Client: Which surface of the target does this antibody Fv cover?

Consultant: It covers several loops, with adjoining strand and helix residues, on a Bet v I/Major latex protein domain-containing protein from Hypocreales. Every structure and outcome here is predicted, with nothing measured.

Client: The target sequence is: MAALIKSKLLLGQVTRTFKSPISRTWALWSSFGATHLYIAGCTAVELHGFGVGSTRVLTIHGNKMHETLKYIDPDTHSLAYSIADSPGFPATGALGLIQLQKMGQDETEITWKGFADSVTPGAEEGMKQQLAKLYNDSIDKARITLEKETWV

The starting design is: VH: QVQLVQSGAEVKKPGASVKVSCKASGYTFTDYHIHWVRQAPGQGLEWMGYIYAKSGTTKYAQNFQDRVTMTRDTSISTAYMELSRLRSDDTAVYYCARSVPSKGFFFDLDYWGQGTTVTVSS VL: DIVMSQSPSSLSASVGDRVTITCKSSQSLHSFFMDKSSLAWYQQKPGKSPKLLIYWGDKLESGVPDRFSGSGSGTDFTLTISSLQPEDFATYYCQQSWSPITFGQGTKLEIK

Here is the predicted structure of the unmutated complex.
């Protein structure tokens, strides 16, 4: 995991909490092919394969994003995914990292970080702001999902 | 008033280089990208690349990467485009234009220079 | 690179006509970050530099007459001139606004 982010720029991060046990929270966030349940604006997802090296194609606001699972550790409740370069994303070599931490029986902390090899010059602060919005909106969506007793 | 004023017309022989200047006024030069776009006679627009004025960082279109150099001098608010190893099909009008990063990472070219005609002939 | 295709390549119209020009991209131009289209329209009169008319697919640039409007989303975009004026004789280009920038081939509008 440390090797995946070595030499990358930190684009931004958010830290939030859920009123949910860590096992339930992890079940949602580790569901690589179910991003329509927790990624803001995601209307469709196609999963190809399983485990590290599997890919997902997300449809977010009409854009297709191609992502690859790079790391998953259920013991530390951590996962990392790479994002394929695209013209609509102002960074290259992008990688997302999600880490959950147990804060109590019914309380879980999420830390969500975005990394990249490079960012379009002059776009760094705007990128940070937009990434924080995406992460926070997704966490808000996930909170609604986690408050439901049945997911269907 | 935002203005981009370019250097005058150039006549060159094949194999030579040309350097076109673009002097900006009426805004904070270092907050913007300067793009270079060319137009061959009777043809459409072709993007060549940009320079971010603050850092001097460049990105070039693949077709030009081996032959183009973009620079700037922030003390005189001026951007430069140099194209080397000129060929007859480099005959075109060369425009500078600006974009602002804060418009959501889209390269909308809101102000253009008047153009610089470069003619490459034997 | 994203290919931008305009149609028609040329047209003739009379003063007062409604004119539409279409632009298609080889992939969606919707940005999930901005929730906007990365699509701009330019006007170029003979011997002049291009002038930005429309950005983000449908936003009118300051100082542009409101007879110009942009519409569309995803891969399909339209520039409309609601009542053609003599000064609208020009070539019109669409542009996808990501990097690397690409332009449509242009649409020449001739006034009858």

Consultant: Numbering runs sequentially along each chain. Binder residues are marked VH or VL; the rest belong to the target. Each trial starts from the best design so far and is compared with it, and only improvements are carried forward.

Client: Trial 1 is VH G104D, at a CDR-H3 glycine with no lasting target contact. Does it weaken binding?

Consultant: No, it strengthens predicted binding and is carried forward. The aspartate makes no lasting contact either, so contacts don't explain the gain.

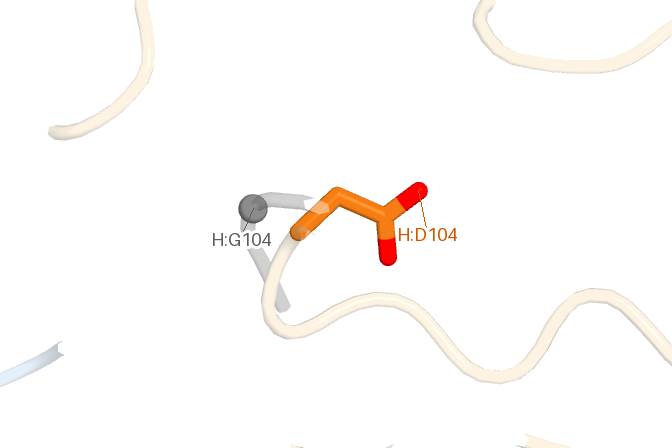
VH G104D, with the old side chain gray and the new orange; target residues, otherwise blue, are too distant to appear. These views use one predicted model apiece and draw its polar contacts as dashes; the description keeps to bonds found in a majority of the models.

Client: Trial 2 pairs VH F105Y with VL M34T. VH Phe105 rests against Pro90, Ala123, Gly126, Met127 and Gln130, and VL Met34, in CDR-L1, against Gln130. Would this count as affinity maturation?

Consultant: No, it erodes predicted affinity. Tyrosine keeps those contacts and hydrogen-bonds to the Gly126 and Met127 backbones, while threonine loses Gln130. Burying a hydroxyl or losing the methionine's packing could be responsible.

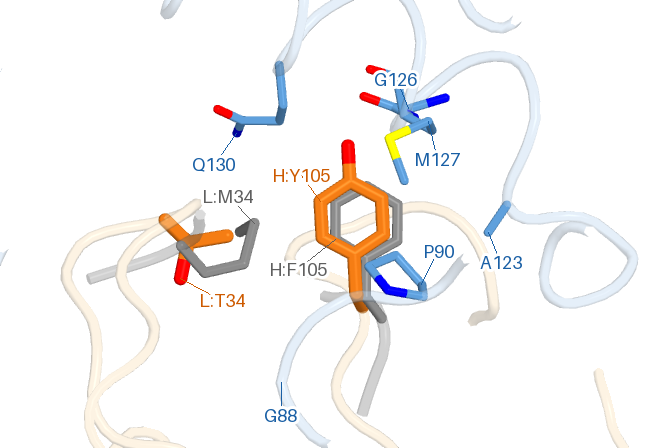
VH F105Y and VL M34T, with target Pro90, Gly126, Met127 and Gln130.

Client: Trial 3 is VL S31M, where the CDR-L1 serine grazes Gly88. Does it undermine what the best design so far does well?

Consultant: Yes, severely, in the prediction. No reliable bound arrangement emerges, so crowding by the longer side chain is only a guess.

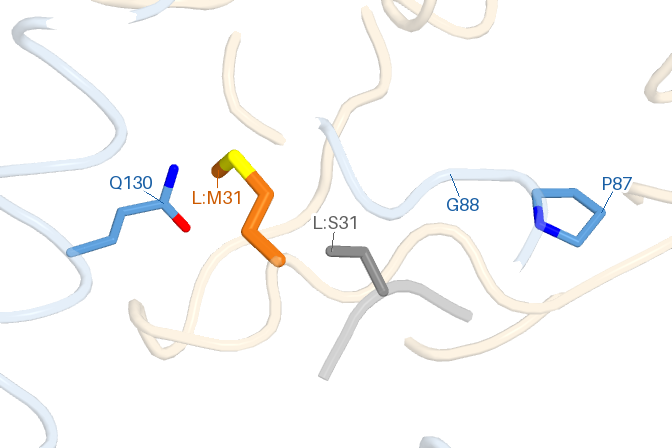
VL S31M, with target Pro87, Gly88 and Gln130.

Client: Trial 4 is VL D35T, at a CDR-L1 aspartate that brushes His61. We are choosing designs to keep, so should this one bind worse?

Consultant: No, it is expected to bind about the same, so the aspartate stays. Threonine has no persistent contact, and VL Phe32 trades Ile60 for Asn63 and Gly88. The aspartate seems to contribute little in this design.

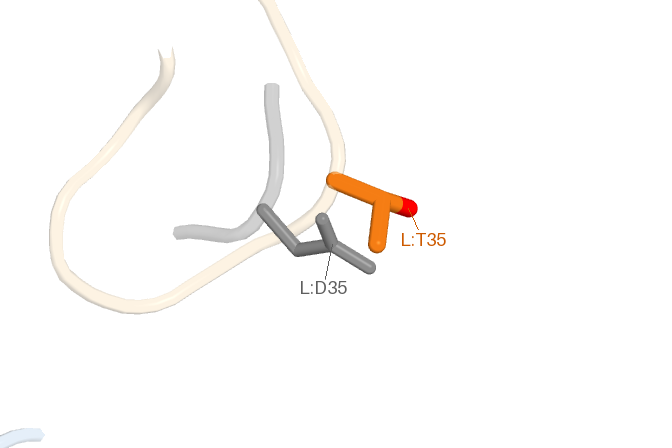
VL D35T, with the old binder laid onto the new pose and no target residue near enough to draw.

Client: Trial 5, VL S31Q, replaces the serine that grazes Gly88. Does it disrupt association?

Consultant: Yes, predicted association suffers. Glutamine only skims Asn63 and Gly88. Both longer replacements fare worse, suggesting that this position suits a small residue.

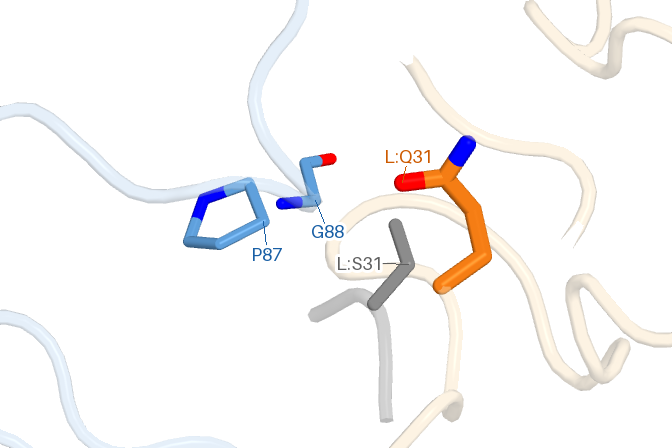
VL S31Q, with target Pro87 and Gly88.

Client: Trial 6 combines VL F32M and VL W98R. The CDR-L1 phenylalanine lies against Ile60, Met65 and Phe89, and the CDR-L3 tryptophan against Pro87. Do they weaken binding?

Consultant: Yes, predicted binding is far weaker, and the binder cannot be placed with confidence. Removing two aromatics from largely nonpolar contacts is a plausible cause, but neither mutation can be singled out.

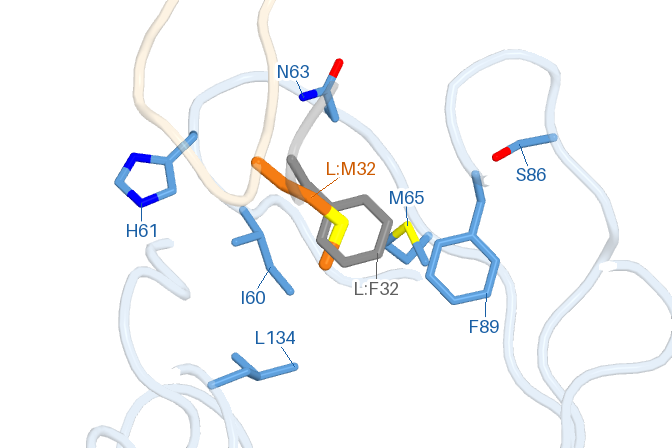
VL F32M, with target Ile60, Met65 and Phe89.

Client: Trial 7 is VL W98I, changing only that tryptophan on Pro87. Would it mature affinity?

Consultant: No, computed affinity falls. Isoleucine reaches Pro87 and Gly88, but a branched side chain probably fits this proline and glycine less well than a flat ring does.

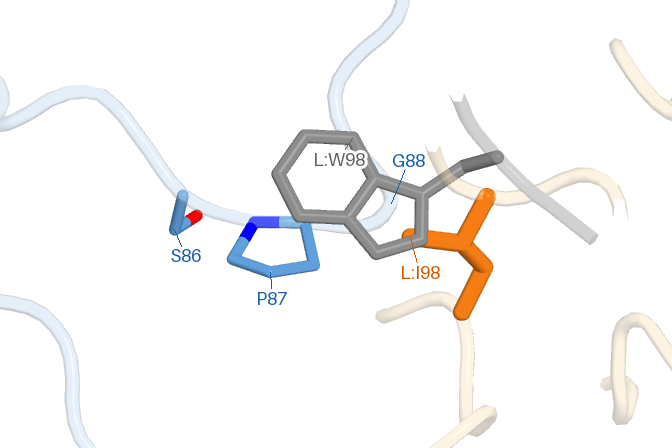
VL W98I, with target Ser86, Pro87 and Gly88.

Client: Trial 8 is VL H30N, where the CDR-L1 histidine leans on His61 and Asn63. Does it undermine the best design so far?

Consultant: No, it builds on it with a large predicted gain and is carried forward. The asparagine hydrogen-bonds to the His61 backbone, and its own backbone bonds to Asn63. Nearby, VL Ser28 gains Asn63, VL Phe32 exchanges Ile60 and Phe89 for Asn63 and Lys64, and VL Phe33 loses Leu131. The compact amide probably lets CDR-L1 settle against this polar turn.

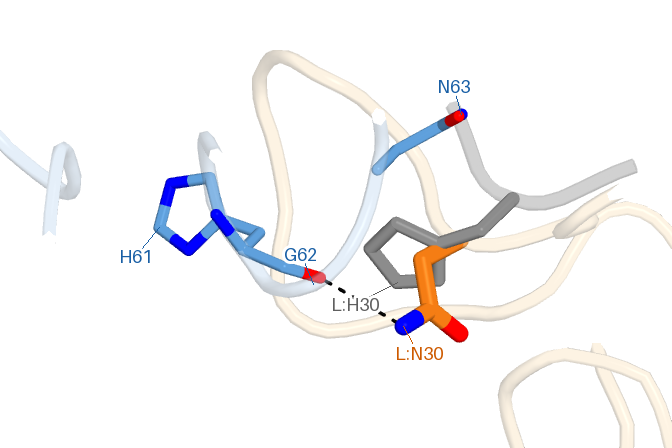
VL H30N, with target His61, Gly62 and Asn63.

Client: Trial 9 is VH F105W, at the phenylalanine between Pro90 and the helix from Ala123 to Gln130. Should this variant bind worse?

Consultant: Yes, it is predicted to bind worse. Tryptophan hydrogen-bonds to the Gly88 backbone but loses Ala123, while VL Ser28 loses its packing with Asn63 and VL Phe32 with Lys64. The larger ring may shift the binder.

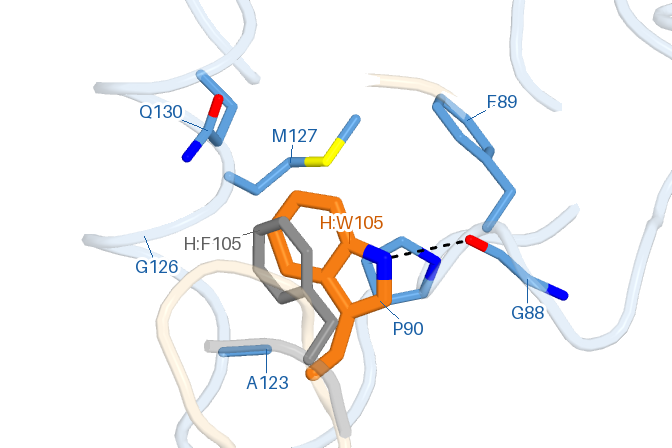
VH F105W, with target Gly88, Pro90, Ala123 and Met127.

Client: Trial 10 joins VH F105L, at that same ring against Pro90 and the helix, with VL W98S, whose tryptophan now covers Pro87 and Gly88. Is association disrupted?

Consultant: Yes, modelled association is badly disrupted. Leucine retains only Pro90 and Ala123, and serine hardly reaches Pro87 and Gly88. CDR-L1 gains hydrogen bonds to Asn63, but the combined loss of aromatic surface probably outweighs them.

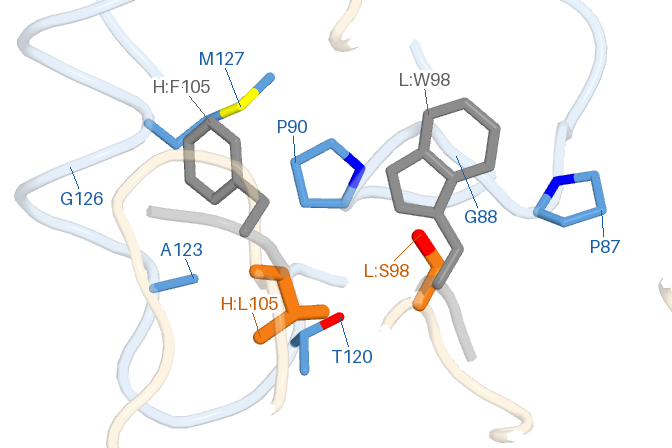
VH F105L and VL W98S, with target Pro87, Gly88, Pro90 and Ala123.

Client: Trial 11 is VL F32L, whose phenylalanine now touches Asn63, Lys64, Met65 and Gly88. Does it weaken binding?

Consultant: Yes, it is predicted to. Leucine swaps Lys64 for Phe89, and VL Ser28 hydrogen-bonds to Asn63 instead of packing there. A ring may span this patch better.

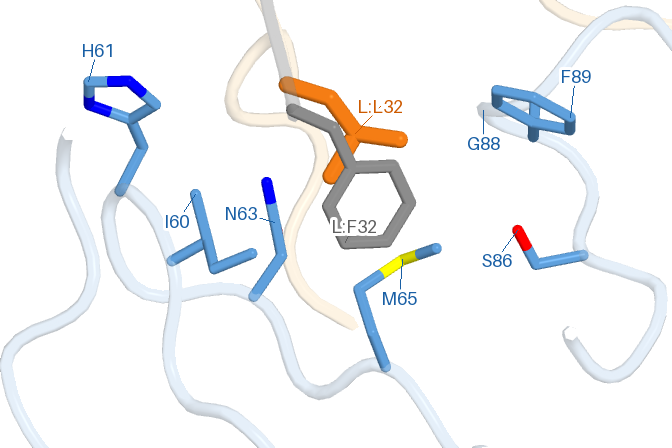
VL F32L, with target Asn63, Met65, Gly88 and Phe89.

Client: Trial 12 combines VH H33F and VL S28E. The CDR-H1 histidine hydrogen-bonds to the Pro121 backbone; the CDR-L1 serine bonds to the Gly62 backbone and touches Asn63. Would this mature affinity?

Consultant: No, it sharply erodes predicted affinity. Phenylalanine merely rests on Pro121, and glutamate scarcely meets Gly62 and Asn63. The lost hydrogen bonds are a likely cause, though each mutation's share is unknown.

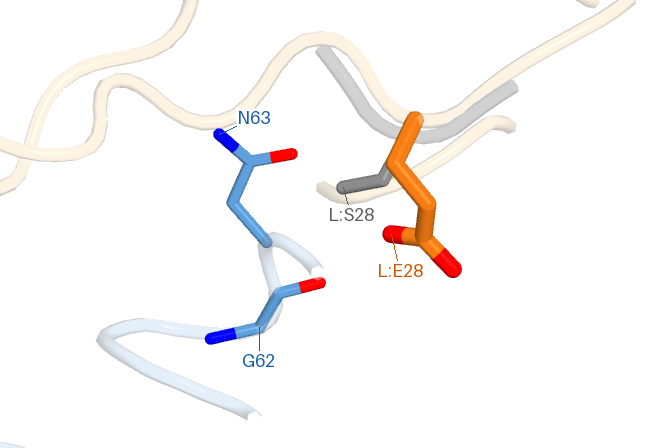
VL S28E, with target Gly62 and Asn63.

Client: Trial 13 pairs VL S28T with VL F32N, replacing the serine on Gly62 and Asn63 and the ring on Asn63, Lys64, Met65 and Gly88. Does that undermine the interface?

Consultant: Yes, the predicted loss is large. Both new residues hydrogen-bond to Asn63, but threonine loses the Gly62 bond and asparagine packs only against Met65. The new bonds apparently cannot replace what is lost.

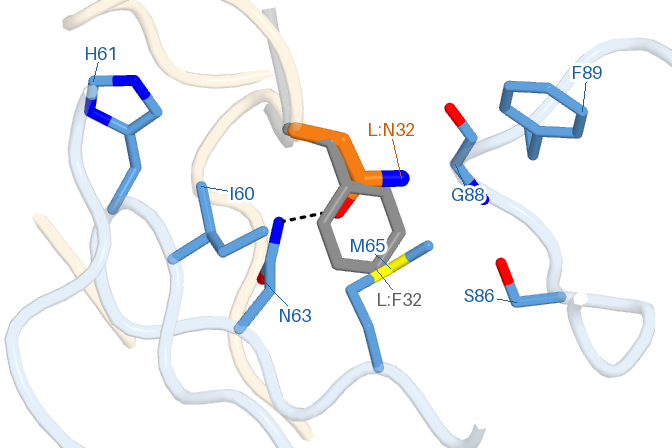
VL F32N, with target Asn63, Met65 and Gly88.

Client: Trial 14 pairs VL S28N with VL W98F, replacing the serine on Gly62 and Asn63 and the tryptophan on Pro87 and Gly88. Should it bind worse than the best design so far?

Consultant: No, it is expected to bind better, and both mutations are carried forward. Each keeps the same partners, including the Gly62 hydrogen bond, so the contacts alone don't explain the improvement.

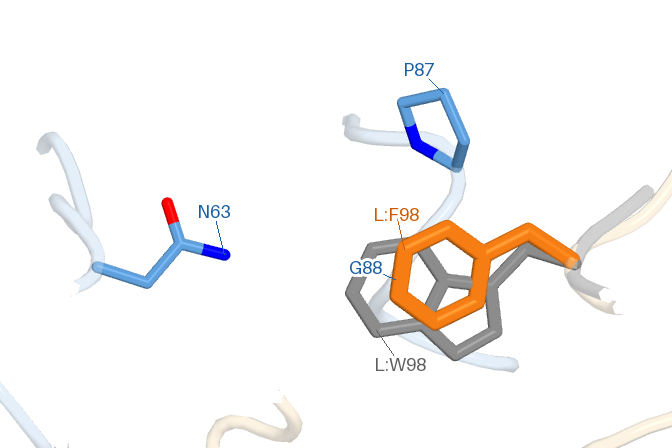
VL W98F, with target Asn63, Pro87 and Gly88.

Client: Trial 15 puts VL F32L into this design, where the ring still meets Asn63, Lys64, Met65 and Gly88. Does it disrupt association?

Consultant: Yes, and this time the predicted loss is large. Leucine again trades Lys64 for Phe89, supporting a preference for the ring, though the steeper penalty is unexplained.

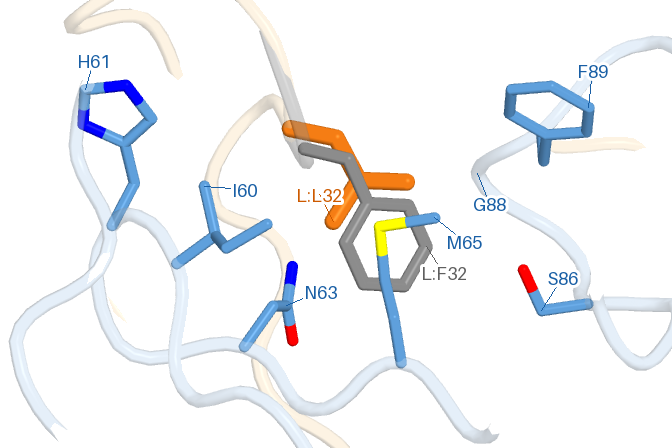
VL F32L, with target Asn63, Met65, Gly88 and Phe89.

Client: Trial 16 is VL N28S, restoring serine where asparagine bonds to Gly62 and touches Asn63. Does it weaken binding?

Consultant: Yes, predicted binding drops greatly. The serine and the VL Ser31 backbone hydrogen-bond to Asn63, but the Gly62 bond disappears and VL Phe32 loses Lys64. This isolates VL Asn28 as important alongside VL Phe98, perhaps because its longer reach holds Gly62 in this setting.

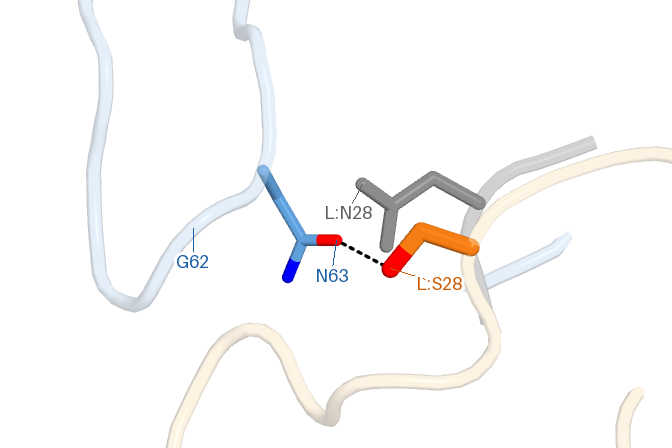
VL N28S, with target Gly62 and Asn63.

Client: Trial 17 combines VL F33L and VL F98L. The first ring contacts Phe89, Met127 and Gln130, the second Pro87 and Gly88. Would this mature affinity?

Consultant: No, computed affinity falls steeply. The leucines keep those partners, while framework VL Ile2 loses Pro87 and VL Met34 gains Gln130. Leucine probably covers less surface than a ring at one or both sites.

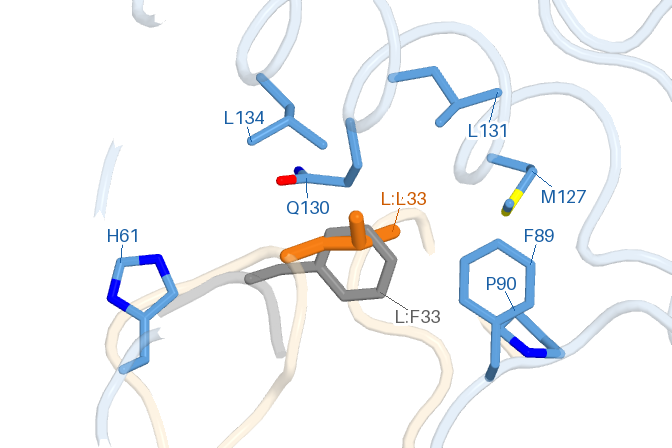
VL F33L, with target Phe89, Met127 and Gln130.

Client: Which design ranks best overall?

Consultant: The one from trial 14, carrying VH G104D, VL S28N, VL H30N and VL W98F. It is predicted to bind far better than the start, with a confidently modelled interface.

Its sequence is: VH: QVQLVQSGAEVKKPGASVKVSCKASGYTFTDYHIHWVRQAPGQGLEWMGYIYAKSGTTKYAQNFQDRVTMTRDTSISTAYMELSRLRSDDTAVYYCARSVPSKDFFFDLDYWGQGTTVTVSS VL: DIVMSQSPSSLSASVGDRVTITCKSSQNLNSFFMDKSSLAWYQQKPGKSPKLLIYWGDKLESGVPDRFSGSGSGTDFTLTISSLQPEDFATYYCQQSFSPITFGQGTKLEIK

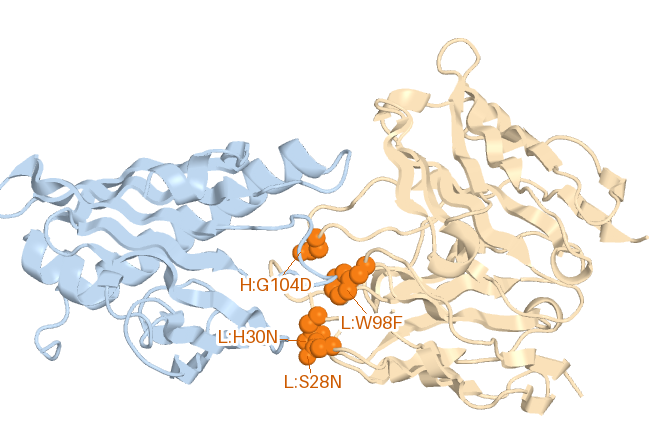
The whole final complex, with the target pale blue, the binder pale orange and side chains that differ from the start as orange spheres.

Client: What does this target want from a binder?

Consultant: The predictions favor compact amides at VL Asn28 and VL Asn30, hydrogen-bonding to the turn from His61 to Asn63. They also favor aromatic packing: VH Phe105 between Pro90 and the helix, VL Phe32 across Asn63 to Met65, and a ring at VL position 98 over Pro87 and Gly88. VH Asp104 helps for unclear reasons. VH His33 on the Pro121 backbone and VL Phe33 on Phe89 and Met127 look worth keeping, though both are changed only in pairs.

The predictions argue against long side chains at VL position 31, tryptophan at VH position 105, and trading the interface rings for aliphatic or polar residues. An extra hydrogen bond is no guarantee of a predicted gain, especially when it costs existing packing.